The target was a 2'-5' RNA ligase superfamily protein from Microbacterium, represented by a sequence that may cover only one of its domains: MPSSSSPDRYCVVALLASMEVGDRVDRRVWPAHVTLASNFCTEASVADLVEILREVPADQPVTFRVGGTAMFGQQQDIAVRLVESSRADHLHGVLVDRLHQLPGFAADEPAFWGEGFRAHLTLGPVVDAAEGEILRSTRIGIARIDGAEAELVAALEIG

The site lay across several strands and neighbouring loops, where hydrophobic and charged side chains sat close together. The starting design was a 63-residue minibinder with three helices and a C-terminal loop: SKEEDERVISGVKNFTYAAMKMKLSEEQYKEIYEFLLSILEKAGLKGSPVAMAYLQPFREPVI

Computed backbone of the complex, before any changes:
């Protein structure tokens, strides 16, 4: 039976601030994070996504070196700090390989995946970091996107 | 000048913090976004990530 409704939407993030599974947030004021897999839809369950997340090496935190500022988005209106992390680049590659195999997978912005992946911290009134700063994430989360809100539906402790 | 830019950014910052304490409709968020964006554009600051970061709470969340 063909679906007449949109599948659920998710993203995968390295968390840099406190957020508990079950928390819902306004995406305009999302706690500090670095996106590892940008918004996508899939017919797969949260349990399927968790199994993929468990394939991520969990022996070390993800560290990021904060770089310069840039403007992202189709209108170049999203202020970010670029961050450098070979581990984050590797994790993105693993996620690309596994997530693209999921039933009904479609990225909202395919240009942000694979070779277009640029790890960054989206800036806001309370979210910033200094160039040269080292940030550490000990949790990778899966967030379900619900309009302007997101819910953390799973998290993996790392390091 | 740098001093003039800093005054504009401070004004936008103060406006943003005040507005973040309000419960607003999606239409009001869009109106605020366009208003603040116009202020930055007139000041030549649309290319400033520091200035633009203060508009983030009113922008459609796409990443």
């Amino acid at each position: 039976m063909p679906s007449s409704s949109s599948p659920d939407r998710y993203c995968v993030v390295a968390l840099l601030a406190s957020m508990e599974v079950g928390d819902r947030v306004d995406r305009r004021v999302w706690p500090a994070h670095v996106t590892l897999a940008s918004n996508f839809c899939t017919e797969a369950s949260v349990a399927d996504l968790v199994e993929i997340l468990r394939e991520v090496p969990a022996d070390q935190p993800v560290t990021f070196r904060v770089g310069g500022t840039a403007m992202f988005g189709q209108q170049q209106d999203i202020a970010v700090r670029l961050v450098e992390s070979s581990r984050a680049d590797h994790l993105h590659g693993v996620l690309v390989d596994r997530l693209h195999q999921l039933p009904g997978f479609a990225a909202d912005e395919p240009a942000f995946w694979g070779e277009g992946f640029r790890a960054h911290l989206t800036l806001g009134p309370v979210v910033d970091a200094a160039e040269g700063e080292i940030l550490r994430s000990t949790r990778i989360g899966i967030a379900r996107i619900d309009g302007a809100e997101a819910e953390l539906v799973a998290a993996l402790e790392i390091g | 000048s740098k001093e003039e830019d800093e005054r504009v950014i401070s004004g936008v910052k103060n406006f943003t913090y005040a507005a973040m304490k309000m419960k607003l409709s999606e239409e009001q968020y869009k109106e605020i976004y366009e208003f603040l964006l116009s202020i930055l554009e007139k000041a030549g600051l649309k290319g400033s990530p520091v200035a633009m970061a203060y508009l983030q709470p009113f922008r459609e969340p796409v990443i």

Binder residues Y17 and M20 in helix 1 and Y54 and P57 in helix 3 gathered around target P125. Helix 3 also lay against target T69, M71, D77, L123 and G124, helix 2 made polar contacts with target R28 and D77, and the terminal loop reached target R27, R28, I78 and A148. Each trial was made on the best design so far, the incumbent, and compared with it. All structures and effects on binding were computed, and none was tested by experiment.

The first trial made the edit Q56L in helix 3, where the glutamine had only grazed target R27, R28, T122, L123 and G124. The modelled interaction became stronger, and the variant became the incumbent. L56 packed against target T122, and elsewhere binder T16 met target P125, binder R59 formed a salt bridge with target D77, and binder V62 made a backbone hydrogen bond to target R27. A nonpolar side chain probably seated the helix better than the loosely engaged amide had.

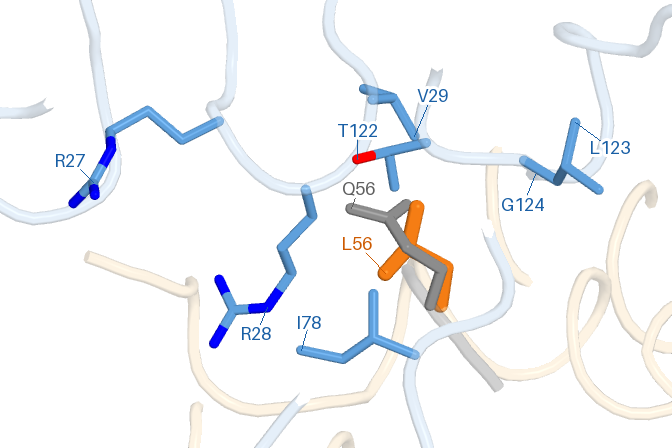
Q56L near target R28, T122 and G124, with the old side chain in gray, the new one in orange and target residues in blue. Throughout, dashed lines are the polar contacts of just the one model drawn; the description keeps to bonds found in a majority of the models.

L56I then exchanged the leucine resting on target T122 for its isomer. The modelled interaction was far weaker, and the binder could not be placed reliably. Isoleucine branches next to the backbone, which may have suited both the helix and the local packing poorly.

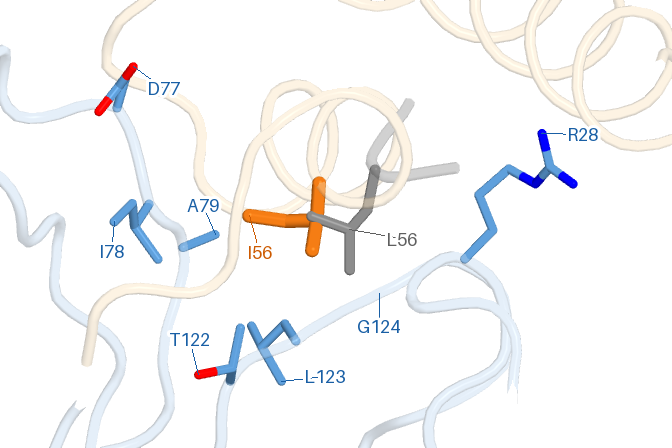
L56I beside target I78, T122 and L123.

In helix 2, E26Q removed the charge from a glutamate that formed a salt bridge with target R28. The modelled interaction was essentially unchanged, so E26 stayed. The glutamine hydrogen-bonded to the same arginine, apparently an adequate substitute for the ion pair.

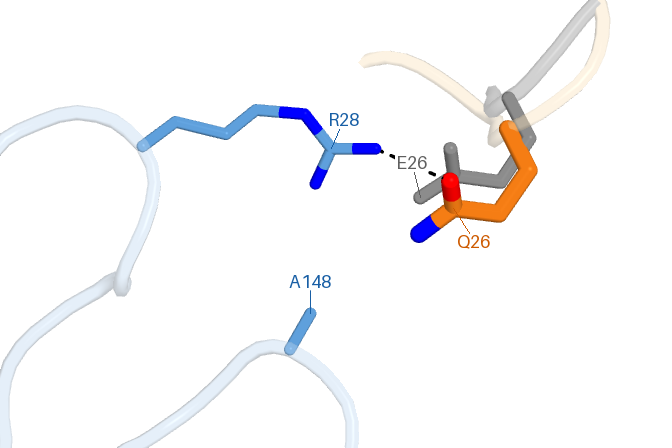
E26Q with target R28 and A148.

The next trial, P57E+V62D, altered helix 3 and the terminal loop together. P57 had lain against target V29 and P125 and made a backbone hydrogen bond to target R28, while V62 had made one to target R27. The pair greatly weakened the modelled interaction and left no dependable binding arrangement. Losing the proline's packing or adding two acidic groups could have been responsible, but the edits were not separated.

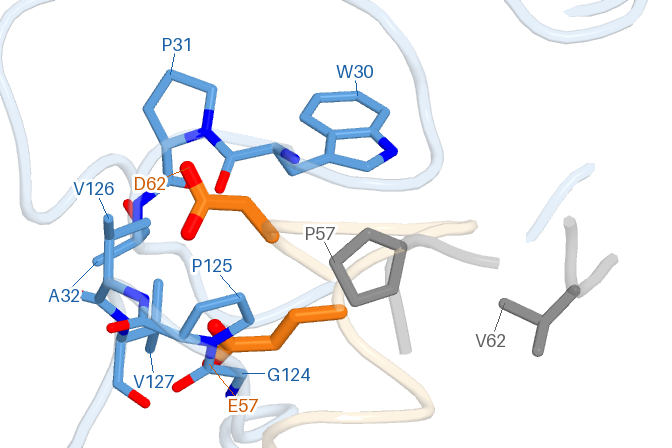
P57E+V62D laid onto the earlier design's pose, near target W30, G124 and P125.

M52Q+Y54A changed two residues of helix 3, a methionine touching target M71 and D77 and a tyrosine touching target P125. A much weaker modelled interaction resulted, with the binder's position uncertain. Both edits reduced hydrophobic surface at the interface, a plausible cause that this trial could not assign to either one.

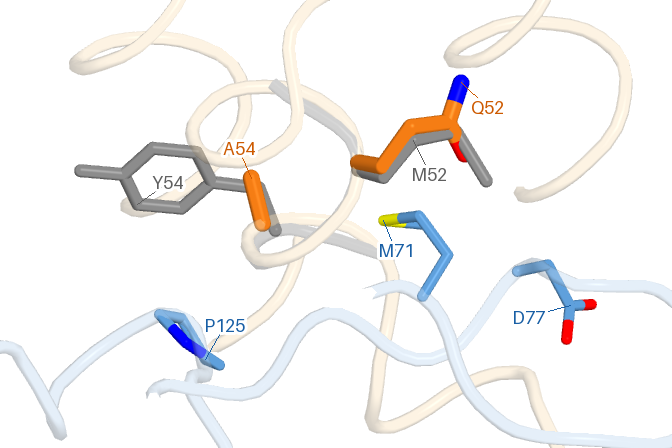
M52Q+Y54A with target M71, D77 and P125.

F58Y added a hydroxyl to a helix 3 phenylalanine that had no persistent contact with the target. The modelled interaction weakened sharply, and no convincing complex emerged. Interface contacts did not explain this, although the ring may have supported the binder's own fold.

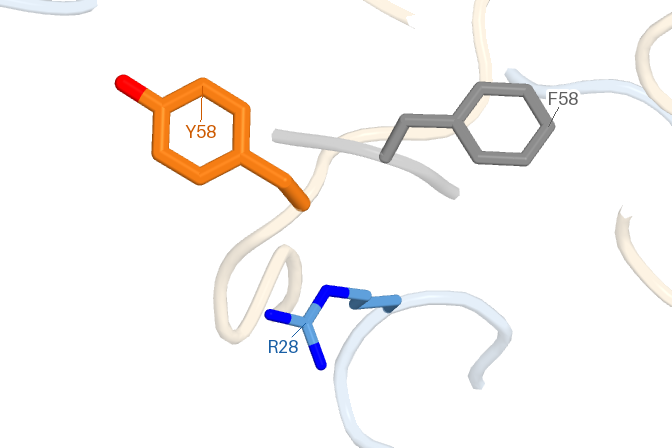
F58Y laid onto the earlier design's pose, with target R28.

F58H put a smaller, more polar ring in place of the same phenylalanine. This also made the modelled interaction far weaker and left the binding mode unresolved. Aromatic character alone thus seemed insufficient, perhaps because the position needed a wholly nonpolar side chain.

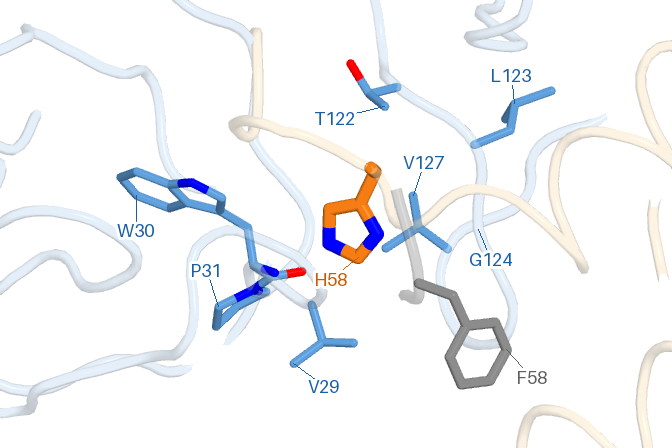
F58H laid onto the earlier design's pose, near target V29, W30 and T122.

With L56M, the leucine against target T122 gave way to a longer, unbranched side chain. The modelled interaction got weaker. Methionine lay against target I78 instead, suggesting that it supplied hydrophobicity without reproducing the fit of leucine.

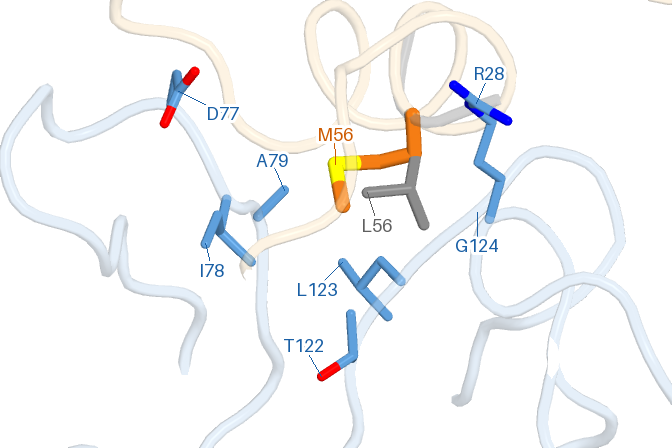
L56M among target I78, A79 and T122.

L56R replaced that leucine, still the partner of target T122, with a charged residue. The modelled interaction became much weaker, no trustworthy placement was found, and leucine was retained. A long, positive side chain was probably difficult to accommodate in a partly hydrophobic patch near target R28.

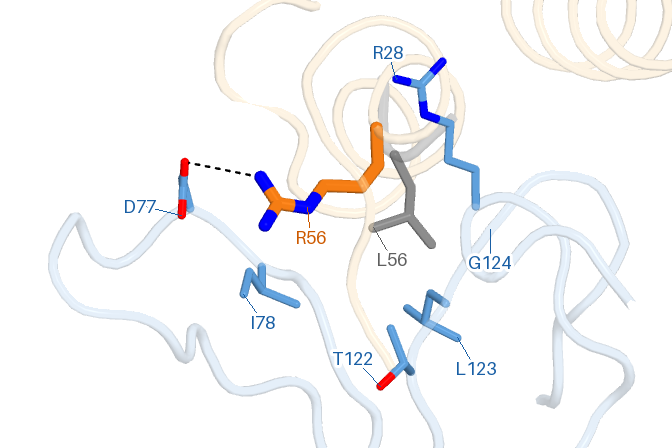
L56R among target R28, D77 and T122.

In helix 1, Y17Q removed a tyrosine that both rested on target P125 and hydrogen-bonded to its backbone. The strength of the modelled interaction hardly moved, and the incumbent stood. Q17 made no lasting target contact, so the tyrosine's contacts apparently contributed little, possibly because other binder residues already surrounded the proline.

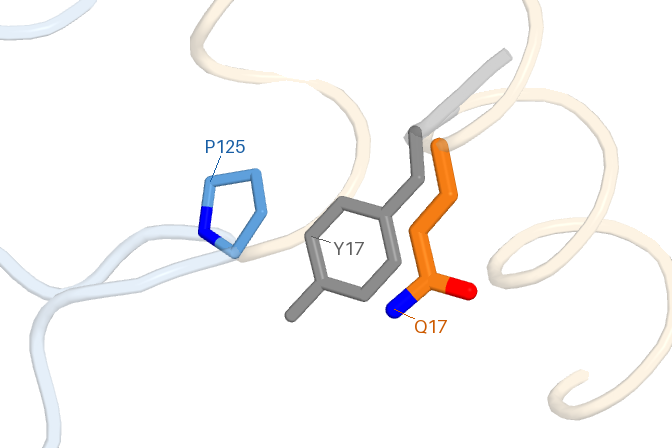
Y17Q beside target P125.

P49T edited a helix 3 proline that touched target T69 and M71. It strengthened the modelled interaction and was carried forward alongside Q56L. Threonine kept both contacts and added target A79, while binder L56 gained contact with target G124. The helix may have settled more closely against the site.

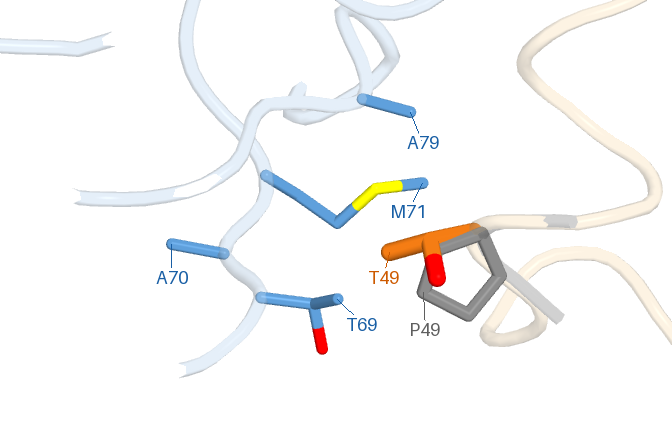
P49T with target T69, M71 and A79.

One turn along the helix, A53I enlarged an alanine lying against target L123 and G124. The modelled interaction was far weaker than that of the new incumbent. Isoleucine touched the same two residues, but binder L56 lost its contact with target G124, as though bulk close to the backbone had propped the helix away.

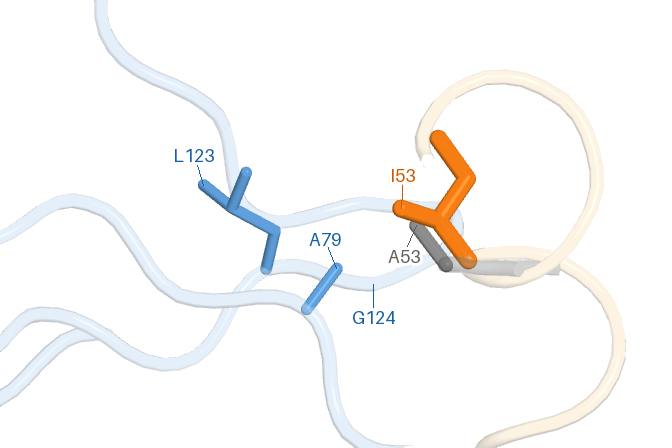
A53I with target A79, L123 and G124.

A53V substituted a smaller branched residue for the same alanine over target L123 and G124. The modelled interaction weakened, though less severely, and alanine remained. Valine likewise kept both contacts while binder L56 parted from target G124. Since valine and isoleucine both branch at the β-carbon, crowding at the base of the side chain was a likely common cause.

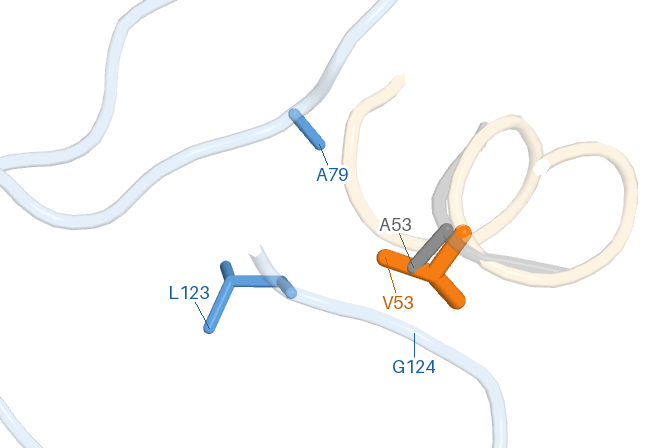
A53V with target A79, L123 and G124.

F58R introduced a charge at the phenylalanine, which in this incumbent just brushed target R28. The result was a much weaker modelled interaction with no well-defined complex. So slight a contact could hardly account for the loss, but all three replacements of F58 were more polar, consistent with a role in the binder's hydrophobic core.

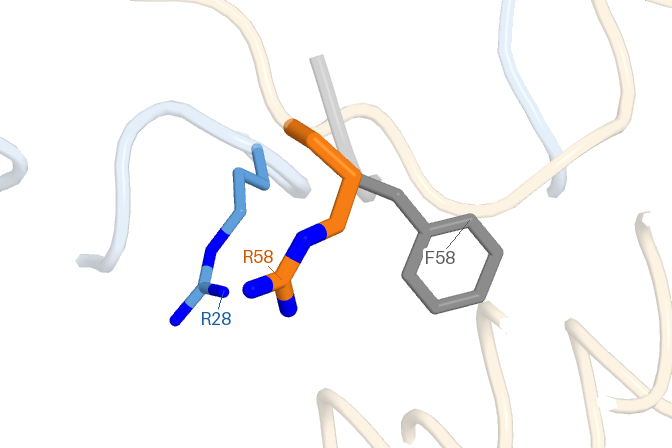
F58R near target R28.

M20L replaced the helix 1 methionine that lay against target P125. The edit made the modelled interaction weaker and was not kept. Leucine lost that contact and only skimmed target V29, so the reach and flexibility of methionine probably mattered.

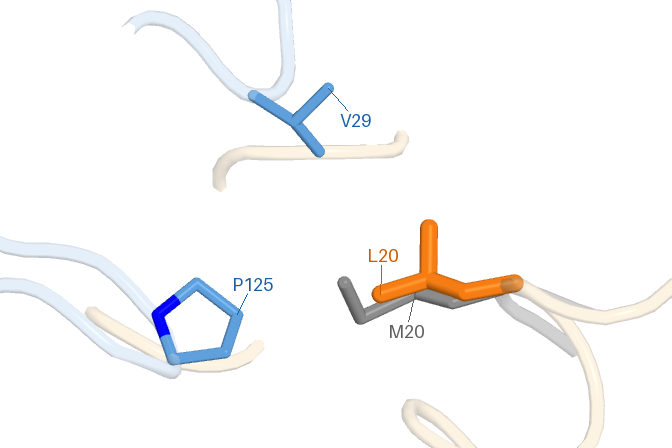
M20L with target V29 and P125.

Y29K+A53K introduced two lysines, one for a helix 2 tyrosine resting on target R28 and one for the alanine against target L123 and G124. The modelled interaction grew stronger, and both edits entered the incumbent. Binder K29 formed a salt bridge with target D26 and still lay against target R28, despite their like charges. Binder K53 kept the alanine's contacts and added a salt bridge with target D128. Elsewhere, binder L56 traded target G124 for target R28, and binder P61 no longer packed against target R27.

Lysine is unbranched, and at position 53 it may have threaded past the surface that valine and isoleucine crowded to reach an acidic partner. Neither edit was tried alone, however, so neither could be credited separately. The contact between binder L56 and target G124 was evidently dispensable in this setting.

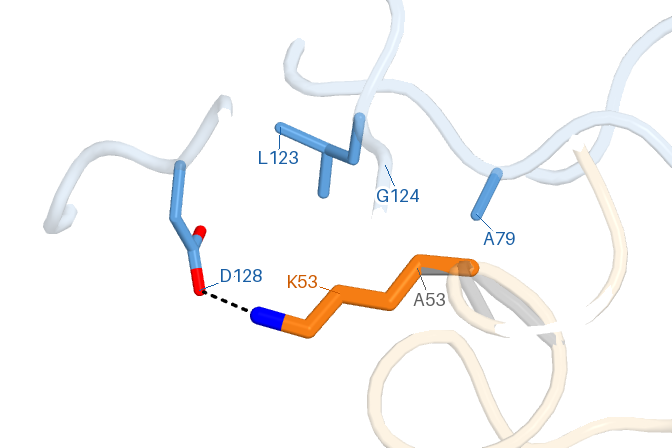
A53K with target L123, G124 and D128.

Y54A, now on its own, removed the helix 3 ring that touched target P125. The modelled interaction weakened greatly, and the binder had no reliable position on the target. The tyrosine probably provided important packing against the proline and may also have braced the binder. Its loss could have been enough to explain the earlier M52Q+Y54A result, leaving the effect of M52Q unknown.

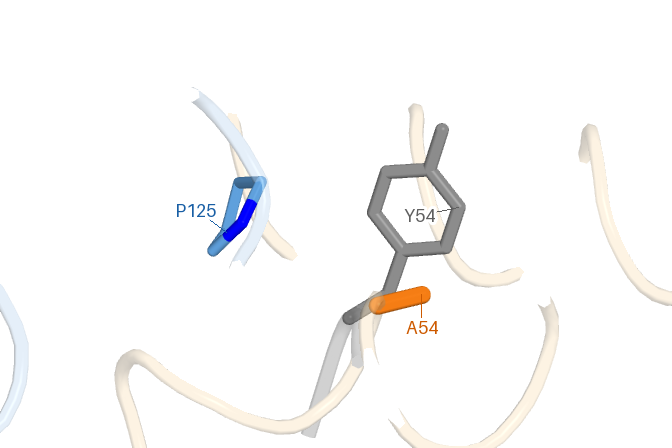
Y54A laid onto the earlier design's pose, with target P125.

T49P restored proline in place of the threonine touching target T69, M71 and A79. The modelled interaction stayed about the same, and T49 was retained. Proline contacted only target T69 and M71, as it had originally. The earlier advantage of threonine may therefore have depended on the rest of the binder, though the contacts did not show how.

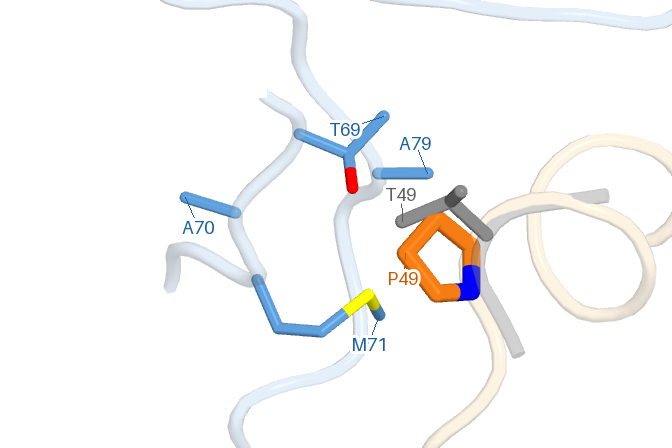
T49P with target T69, M71 and A79.

The best design overall carried Y29K+P49T+A53K+Q56L. Its interface was predicted with confidence, and its modelled interaction was far stronger than that of the starting design. Its sequence was: SKEEDERVISGVKNFTYAAMKMKLSEEQKKEIYEFLLSILEKAGLKGSTVAMKYLLPFREPVI

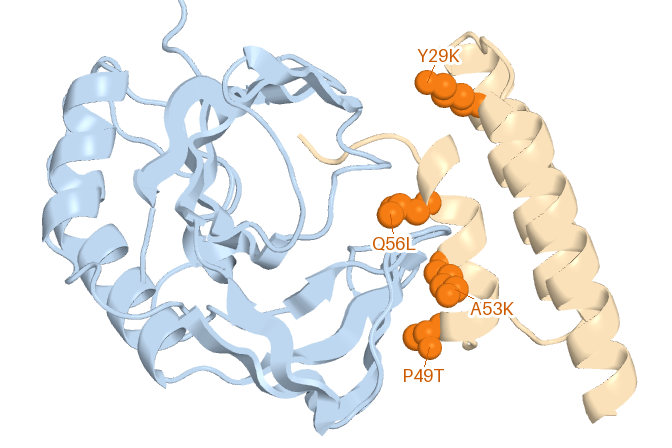
The final complex, with the target in pale blue, the binder in pale orange and the side chains changed by Y29K+P49T+A53K+Q56L as orange spheres.

The predictions favoured a binder that enclosed target P125 and laid a closely fitting helix along target T122 to G124. On the binder, this meant a large ring at position 54, a flexible methionine at 20 and leucine at 56, where isoleucine, methionine, glutamine and arginine all fared worse. Phenylalanine was preferred at 58 despite scarcely meeting the target, and P57 and V62 were best left in place, although they were tested only together.

Around this centre, the predictions favoured the pair of lysines at binder positions 29 and 53, which reached target D26 and D128. Binder positions 17 and 26 tolerated glutamine, and 49 accepted either threonine or proline once the lysines were present. The changes to avoid, according to the models, were β-branched residues at 53 or 56, polar or charged replacements at 56 or 58, shorter side chains at 20 or 54, and acidic residues introduced together at 57 and 62.